Mutating an antibody Fv against a Calidithermus protein

The target is a DUF4177 domain-containing protein from Calidithermus, possibly just one domain of it.

Target sequence: MNYEYKAIQLPRDIEVNARNRDTAAADLLSRVLDAEARQGWEFYRIDTVNTVEPPGCFGALGGAQATYRPLNVVIFRKPRGEG

Starting Fv, numbered sequentially along each chain: VH: EVQLQQSGPELVKPGASVKMSCKASGYTFTNYDMHWVKQKPGQGLEWIGYIDTLTGDTKYNEKFKGKATLTSDKSSSTAYMELSSLTSEDSAVYYCARRGSNDYWGQGTLVTVSA VL: DIVMTQSPATLSVTPGDRVSLSCRASQSIVLFVHWYRQKSHESPRLLIKYAAMRASGIPSRFSGSGSGSDFTLSINSVEPEDVGVYYCQNYLTDTSTFGSGTKLEIK

A model of the two together, with the target as the first chain:
């Protein structure tokens, strides 16, 4: 099956952070999945992406991991509809 | 109770710089980004950028790169914005705001640039 | 950057009227739109988060709807205290742009 894919990066400040984590994040994710499903997009996976960026100015050179707040990316797919 | 207390109004000359503050209380400062928003008199809201208060990383609206510089101090739970090379176009109220499922806004800092 | 287009620019209403404010994003933001009201000489106040969820303390006369790129804020029965400017904001991307606002007036 050929699929078209799209990725949606969730906002950084959704309540999955540390002390404000609660069930509201799960409810929000469900609404996102439902909204995309109504447009024909099938949920595929969620990935946490650790972006390798230099630390601020003059941070450790040579591959230091700079990201502290991982990016949450929801990946959707849709059959391309060719025979 | 979450509060964002901003520094007082500034009257400054063209070409100068100004640094304003936003002191946070009632929550763990490093758990949330701090955003900054500009509003010229009688006009709409314009997003400037944010700072990750834990790491110091920043992101700017392209229009404000080189104009605004965002910093923060974890030990005092205070975010700062410095505006450089001021012109009359920089005369505005500047808000700090904490984003999340609940938004909190400072009261605004009025900057007036006058010859 | 995602452009947020609001309409109408000004809306004059009588108390008790039902009103709808429109916000369109230049590309899909799924449901990641927030709505604010700003009263004269005040900071903006969050009304609706994530397209449809009322913020804490917001009266039930406010509701939000829409997904994708077209969003609506509804006020079921306008009260005099609702005078102000209403802004939608892209809440999906890091570059959190605002719409130009809809001014609500009582007439």
């Amino acid at each position: 099956m050929n699929y078209e894919y799209k990725a949606i990066q969730l906002p950084r400040d959704i309540e999955v952070n540390a002390r404000n984590r609660d069930t509201a994040a799960a409810d929000l994710l469900s609404r996102v999945l439902d909204a995309e499903a109504r447009q024909g997009w099938e949920f595929y996976r969620i990935d946490t992406v650790n972006t390798v960026e230099p630390p601020g100015c003059f941070g450790a050179l040579g591959g230091a991991q700079a990201t502290y707040r991982p990016l949450n990316v929801v990946i959707f797919r849709k059959p391309r509809g060719e025979g | 109770e979450v509060q964002l207390q901003q520094s007082g109004p500034e009257l400054v000359k063209p070409g100068a710089s100004v640094k304003m503050s936003c002191k946070a209380s009632g929550y763990t400062f490093t758990n949330y980004d701090m955003h900054w928003v500009k509003q010229k008199p009688g006009q709409g809201l314009e997003w400037i950028g944010y700072i990750d208060t834990l790491t110091g990383d920043t992101k700017y609206n392209e229009k404000f790169k080189g104009k605004a510089t965002l910093t923060s101090d974890k030990s005092s739970s205070t975010a700062y914005m410095e505006l450089s090379s001021l012109t009359s176009e920089d005369s505005a109220v500047y808000y700090c705001a904490r984003r999340g499922s609940n938004d909190y806004w400072g009261q605004g800092t009025l900057v007036t640039v006058s010859a | 950057d995602i452009v947020m287009t609001q309409s109408p620019a000004t809306l004059s209403v009588t108390p008790g009227d039902r009103v709808s404010l429109s916000c369109r994003a230049s590309q899909s933001i799924v449901l990641f739109v927030h709505w604010y009201r700003q009263k004269s000489h005040e900071s903006p106040r969050l009304l609706i988060k994530y397209a449809a969820m009322r913020a804490s303390g917001i009266p039930s006369r406010f509701s939000g709807s829409g997904s994708g790129s077209d969003f609506t804020l509804s006020i079921n029965s306008v009260e005099p205290e609702d005078v102000g400017v209403y802004y939608c904001q892209n809440y999906l991307t890091d570059t959190s742009t605002f719409g130009s606002g809809t001014k609500l007036e009582i007439k």

Every structure and binding effect described here is inferred by computation, not observed in an experiment.

1. Is binding to the target diminished in the light-chain L31F mutant? Prediction: yes, greatly. In the starting design, our first incumbent, this CDR-L1 leucine rests against the target's helical residues R31 and V32. Phenylalanine is also hydrophobic, but larger and more rigid. The mutant cannot be placed reliably on the target, so we have no new contacts to explain why it fails in this setting.

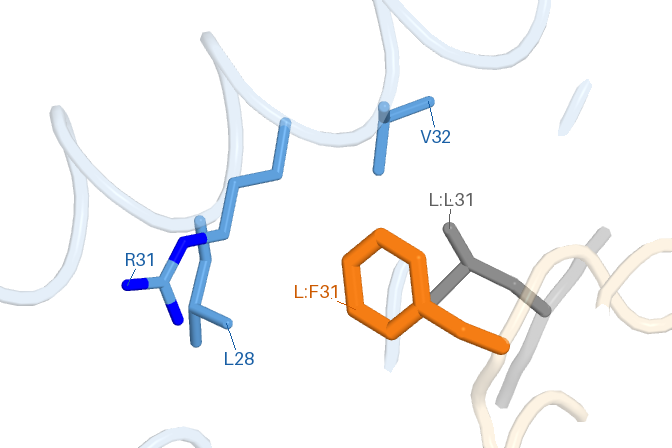
Light-chain L31F near target L28, R31 and V32, with the old side chain gray, the new one orange and target residues blue. Throughout, dashed lines are the polar contacts of just the one model drawn; some don't hold up in repeat predictions, and the text doesn't count them.

2. After light-chain L31Q, does the binder hold the target more or less avidly? Prediction: much less avidly. Again no trustworthy complex emerges. Glutamine's polar amide may be a poor substitute for leucine beside target V32, although polarity cannot explain the phenylalanine result. The starting design stays.

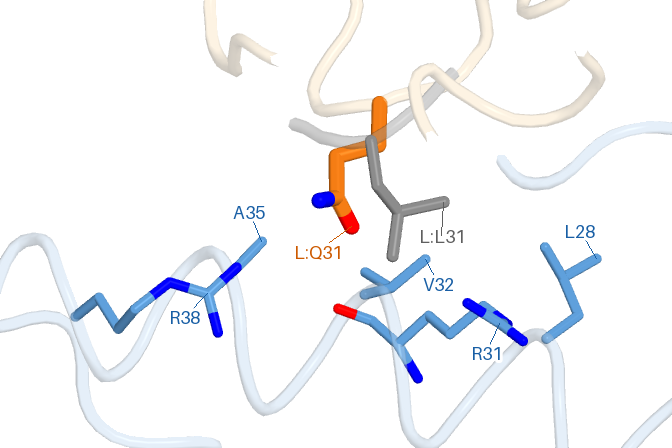
Light-chain L31Q with target L28, R31, V32, A35 and R38.

3. Does heavy-chain T28Q + G100R improve binding? Prediction: no, it makes binding worse. Position 28, in CDR-H1, has no lasting target contact either way. In CDR-H3, the glycine only grazes target D13, whereas the arginine lies against it. But heavy-chain R99 loses its salt bridge to D13, and heavy-chain Y50 its hydrogen bond to target R12. Adjacent arginines may compete for the same carboxylate, though neither mutation is tested alone. We drop both.

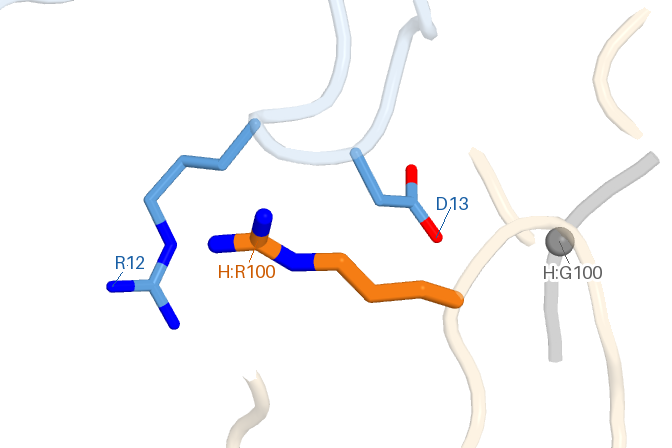
Heavy-chain G100R beside target R12 and D13.

4. Is heavy-chain R99S bad news for binding? Prediction: no, it is roughly neutral. The CDR-H3 arginine forms a salt bridge with target D13, and the serine still touches that aspartate and hydrogen-bonds to it. A small polar partner can apparently stand in for the charge here. With no gain, the incumbent keeps R99.

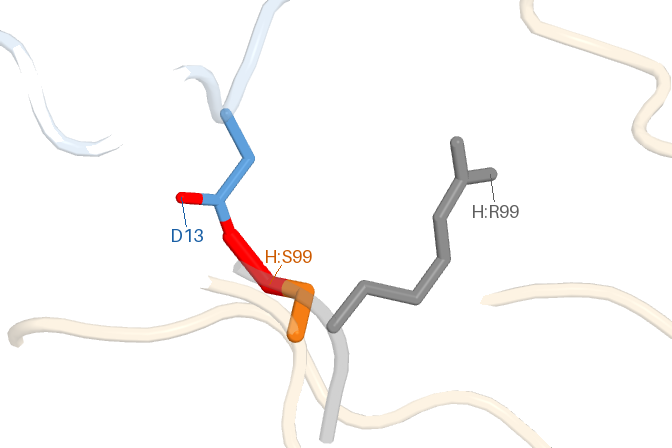
Heavy-chain R99S and target D13.

5. Is binding lower or higher after heavy-chain T30Y + light-chain M53E? Prediction: higher. Heavy-chain position 30, in CDR-H1, hydrogen-bonds to target R69 through its backbone with either side chain. In CDR-L2, the methionine brushes target R31, while the glutamate makes no persistent contact. Heavy-chain Y50 even loses its hydrogen bond to target R12. A negative charge near an arginine might help at a distance, but the contacts do not explain the gain. Both mutations enter the new incumbent.

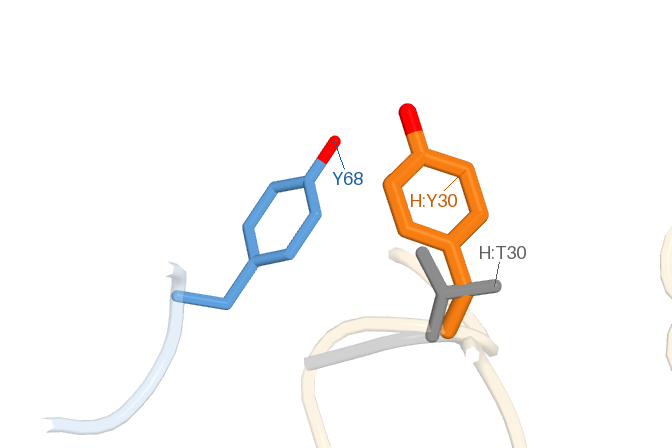
Heavy-chain T30Y near target Y68, with the unmutated binder superposed on the mutant's pose.

6. Does light-chain F32Y cost us anything? Prediction: yes, a great deal of binding is lost. This CDR-L1 phenylalanine nestles against target L10, P11 and V32. Tyrosine instead touches target I8 and hydrogen-bonds to the backbone of Q9. Heavy-chain D52 loses its salt bridge to target R12, and new heavy-chain contacts with target E15, T67 and R69 do not compensate. The hydroxyl may draw the ring away from its hydrophobic seat, so F32 stays.

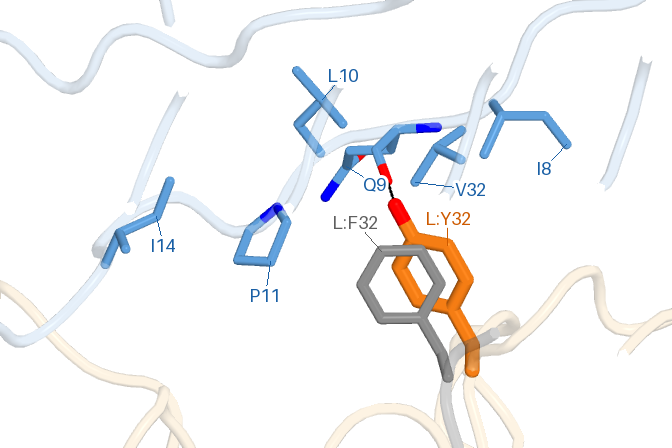
Light-chain F32Y among target I8, Q9, L10, P11, I14 and V32.

7. Is binding diminished in the heavy-chain T55S mutant? Prediction: no, it is about the same. This CDR-H2 position skims target V52 as threonine and target E53 as serine, so the missing methyl probably has little work to do. Heavy-chain S101 gains a hydrogen bond to target E15 and light-chain Y91 settles against target D13, with no net benefit. The incumbent stands.

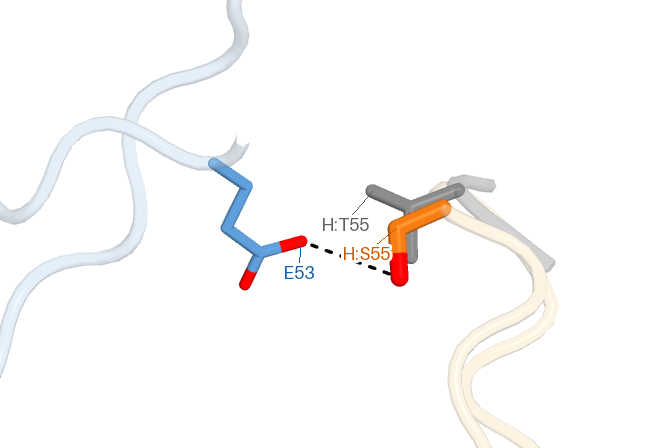
Heavy-chain T55S near target E53, with the unmutated binder superposed on the mutant's pose.

8. After light-chain F32M, does the binder engage more or less avidly? Prediction: far less avidly. Methionine keeps the contact with target P11 but gives up those with L10 and V32. Taken with the tyrosine result, this suggests the patch needs a side chain that is both broad and nonpolar. We keep phenylalanine.

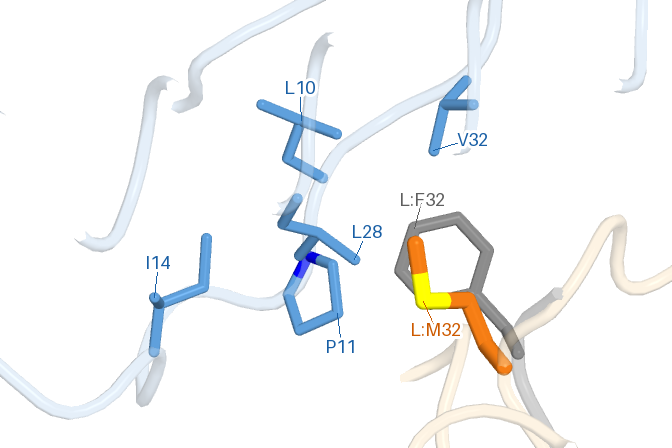
Light-chain F32M with target L10, P11, I14, L28 and V32.

9. Does heavy-chain N31I improve binding? Prediction: no, it weakens it. Both residues make a backbone hydrogen bond from CDR-H1 to target R69, so the contacts do not account for the loss. Perhaps a branched hydrophobic side chain suits these polar surroundings less well than an amide. N31 remains.

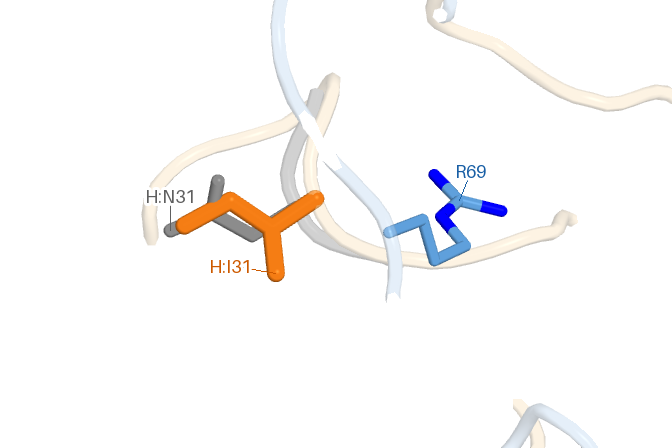
Heavy-chain N31I and target R69, with the unmutated binder superposed on the mutant's pose.

10. Is heavy-chain N31M + light-chain S28N + V30H bad news? Prediction: yes, binding suffers badly. In the incumbent, heavy-chain N31 has its backbone bond to target R69, while in CDR-L1, S28 grazes target E36 and V30 leans on target V32 and E36. The mutant has no dependable binding geometry. Histidine may be too bulky or polar for the valine's place, but we cannot separate the three mutations, and none is kept.

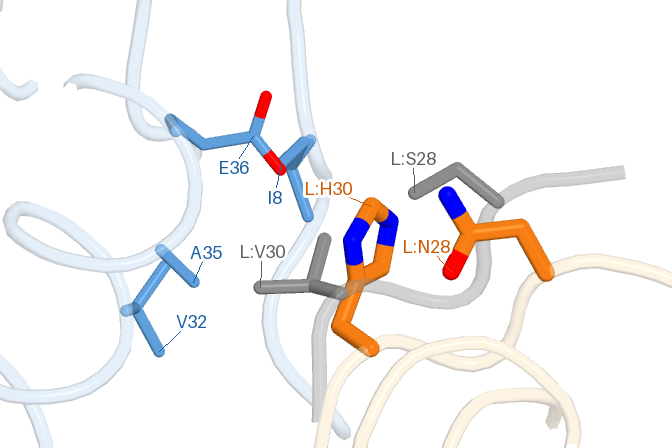
Light-chain V30H and S28N near target I8, V32, A35 and E36.

11. Is binding lower or higher after heavy-chain Y30T + Y32F + light-chain L31F? Prediction: higher, and the binder shifts on the target. Heavy-chain position 30, a threonine once more, trades its backbone bond to target R69 for a light touch on R19. Heavy-chain position 32 moves from grazing target R69 to grazing V16. Light-chain F31 covers target R31 and V32, as leucine did.

Elsewhere, heavy-chain D52 switches a salt bridge from target R69 to R19, and heavy-chain N31 rests against target N20 with a backbone hydrogen bond. Light-chain V30 loses target V32, and light-chain F32 loses target L10. Recall that L31F alone fared very poorly in the starting design. Its effect seems to depend on the other residues, perhaps through the shifted pose. No single mutation earns the credit, and all three pass to the new incumbent.

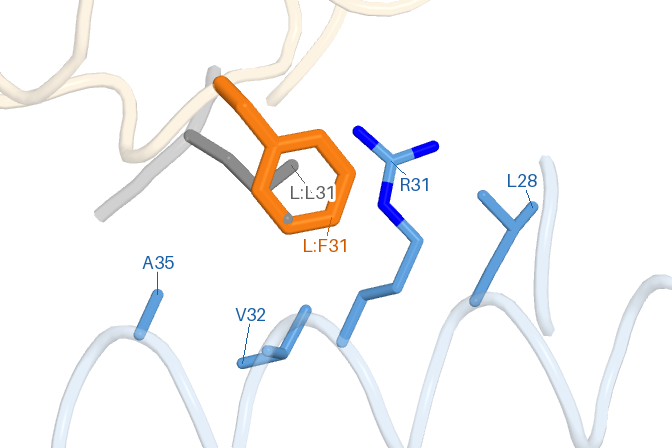
Light-chain L31F against target L28, R31, V32 and A35.

12. Does heavy-chain T53P + R99L + light-chain E53Q cost us binding? Prediction: yes, heavily, with no credible complex to inspect. Heavy-chain T53 has no regular target contact, but proline could distort CDR-H2. Leucine cannot replace heavy-chain R99's salt bridge to target D13, even with a hydrogen bond as serine did. Glutamine removes the charge from light-chain E53, at the fringe of target R31. Any of these could contribute, and the incumbent holds.

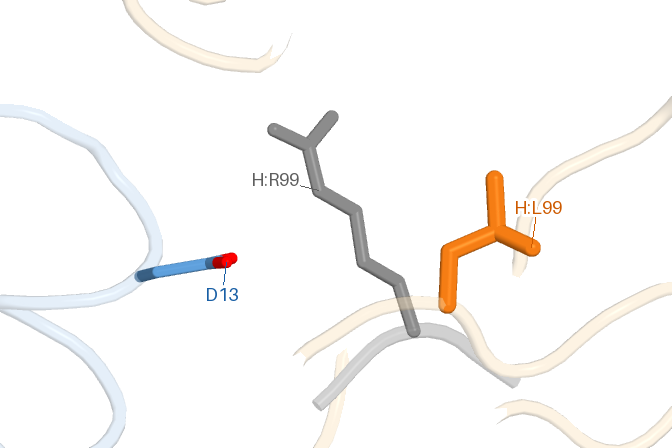
Heavy-chain R99L near target D13, with the mutant superposed on the unmutated binder's pose.

13. Is binding diminished in the light-chain L92F mutant? Prediction: yes, sharply. The CDR-L3 leucine sits against target P11, and phenylalanine reaches I8 as well. However, the binder shifts, breaking the hydrogen bond from light-chain D94 to target Q9 and the backbone bond between heavy-chain N31 and target N20. The larger ring appears to buy local contact at the expense of the overall fit. L92 stays.

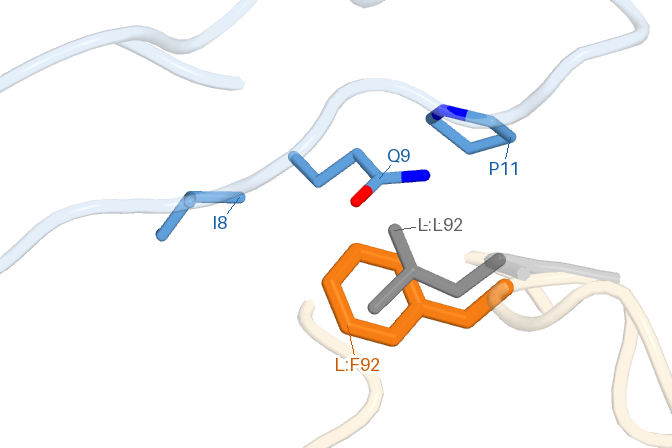
Light-chain L92F with target I8, Q9 and P11.

14. After heavy-chain Y50D + light-chain D94F, is the target bound more or less avidly? Prediction: much less avidly, and the binder's placement becomes uncertain. Heavy-chain Y50, in CDR-H2, lies against target R12, and light-chain D94, in CDR-L3, hydrogen-bonds to target Q9. Aspartate complements arginine's charge but lacks the ring's broad surface, and phenylalanine's side chain cannot make that hydrogen bond. Either loss might matter, and we keep neither mutation.

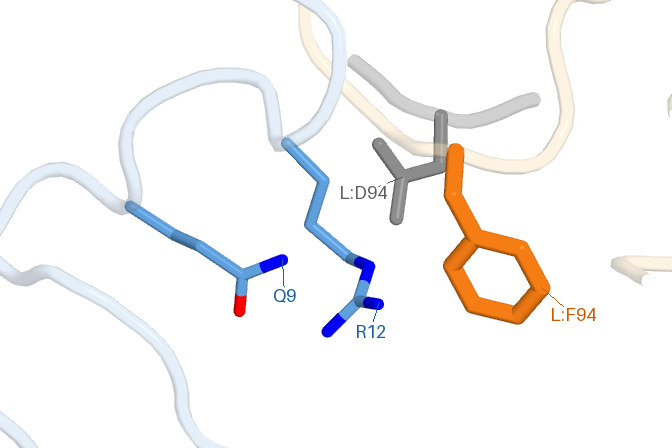
Light-chain D94F near target Q9 and R12.

15. Does heavy-chain L54K + D57G + N102S improve binding? Prediction: no, binding is far worse. In CDR-H2, L54 rests against target R19 and D57 brushes target R69, but neither replacement holds a contact. Position 102, in CDR-H3, has no lasting partner either way. The binder moves: heavy-chain D33 and D52 gain salt bridges to target R69 and S101 meets target E15, while heavy-chain N31 leaves target N20 and Y50 leaves target R12. Repulsion between the lysine and target R19 is one possible cause. The incumbent is unchanged.

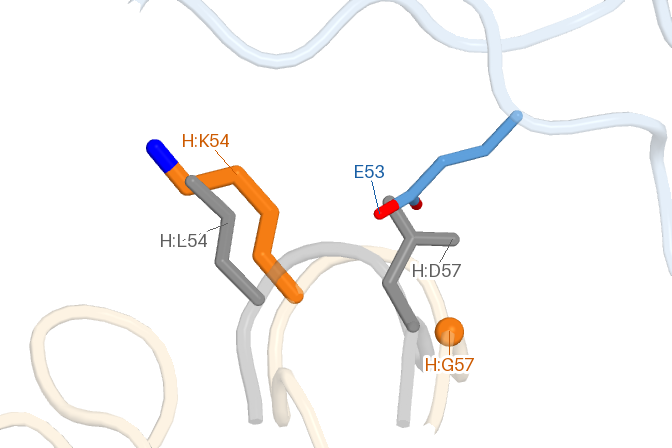
Heavy-chain L54K and D57G near target E53, with the unmutated binder superposed on the mutant's pose.

16. Is heavy-chain D57Y + light-chain F31W + Y50F bad news? Prediction: yes, binding falls steeply, with no reliable arrangement for the complex. Heavy-chain D57 only brushes target R69, but light-chain F31 covers target R31 and V32, where tryptophan may be too large. Light-chain Y50, in CDR-L2, touches target L28, makes a backbone hydrogen bond with R31 and hydrogen-bonds to D13. Phenylalanine lacks the hydroxyl for that last bond. We cannot apportion the damage, and all three are discarded.

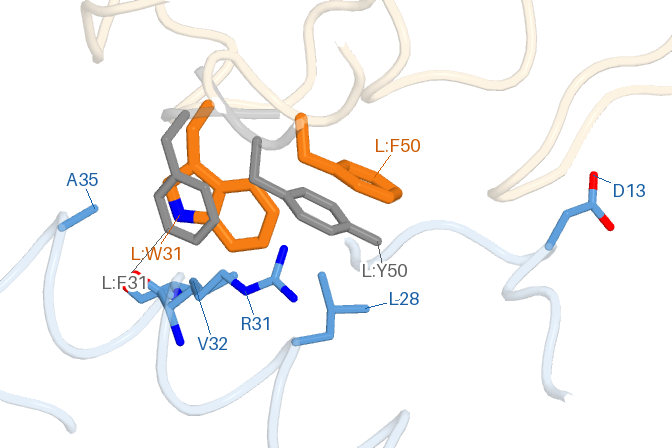
Light-chain F31W and Y50F with target D13, L28, R31, V32 and A35.

17. Is binding lower or higher after heavy-chain T58S + R99N? Prediction: much lower, and the mutant finds no convincing position on the target. In the incumbent, T58 of CDR-H2 makes a backbone hydrogen bond to target R69, and R99 pairs with target D13. Serine was tolerated at 99 in the starting design, so lost charge is not a sufficient general explanation. The changed pose, asparagine's shape or T58S could each matter. Neither mutation is retained.

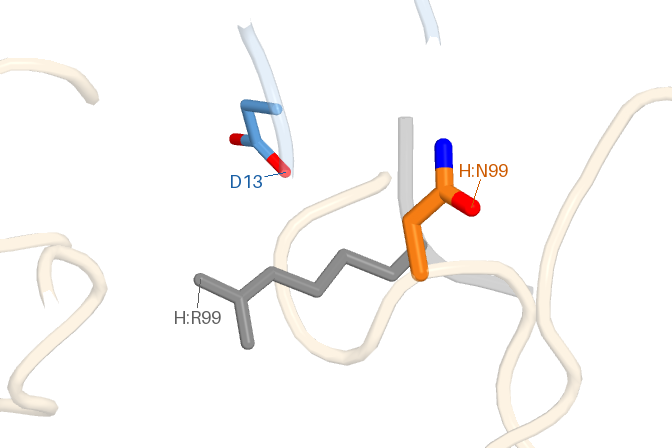
Heavy-chain R99N near target D13, with the mutant superposed on the unmutated binder's pose.

18. Does light-chain Y91R cost us anything? Prediction: no, it gains binding. The CDR-L3 tyrosine only grazes target D13, whereas arginine forms a salt bridge with it, and heavy-chain R99 gives up its own. Heavy-chain T30 gains a backbone hydrogen bond to target R19, heavy-chain F32 meets target N20, and light-chain F31 extends to target L28. Reaching D13 from the light chain may let both chains seat better. This mutant becomes the incumbent.

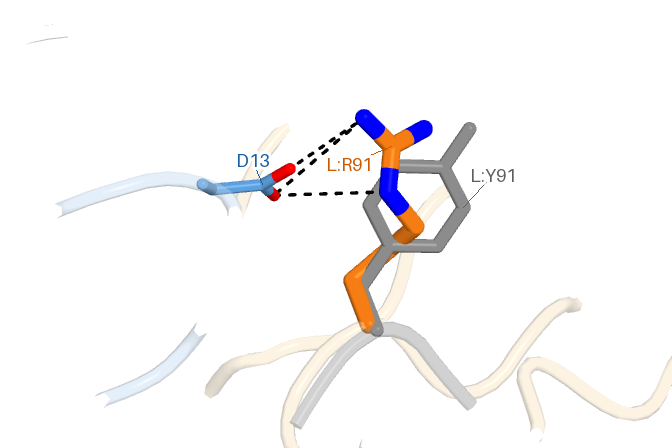
Light-chain Y91R and target D13.

That last incumbent is the best design overall, predicted to bind far better than the start, with a confidently modelled interface. It carries heavy-chain Y32F and light-chain L31F + M53E + Y91R.

Final sequence: VH: EVQLQQSGPELVKPGASVKMSCKASGYTFTNFDMHWVKQKPGQGLEWIGYIDTLTGDTKYNEKFKGKATLTSDKSSSTAYMELSSLTSEDSAVYYCARRGSNDYWGQGTLVTVSA VL: DIVMTQSPATLSVTPGDRVSLSCRASQSIVFFVHWYRQKSHESPRLLIKYAAERASGIPSRFSGSGSGSDFTLSINSVEPEDVGVYYCQNRLTDTSTFGSGTKLEIK

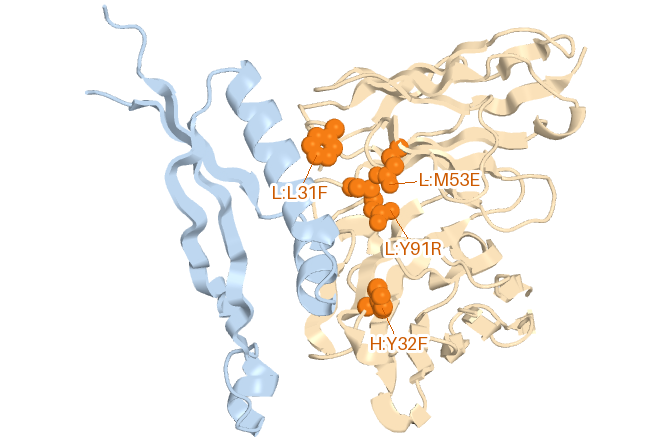
The whole final complex, with the target pale blue, the binder pale orange and side chains that differ from the start as orange spheres.

So what does this target want? The predictions favor complementary charges at its helical residues R12, D13 and R19. Target R12 takes the acidic heavy-chain D33 and D52, with the ring of heavy-chain Y50 alongside. Target R19 shares D52 and lies against the nonpolar heavy-chain L54. Target D13 is best served by arginine at light-chain 91, supported by a hydrogen bond from light-chain Y50.

They also favor nonpolar cover for target P11, L28 and V32. Light-chain 32 needs phenylalanine in preference to tyrosine or methionine, while phenylalanine at light-chain 31 succeeds only in the company of other mutations. Polar contacts complete the interface: heavy-chain N31 with target N20, light-chain D94 with target Q9, and backbone bonds from heavy-chain T30 and T58 to target R19 and R69.

The predictions argue against glutamine at light-chain 31, a hydrophobic residue at heavy-chain 31 and a bulky ring at light-chain 92. Above all, they discourage adding a local contact that pulls the rest of the binder out of place.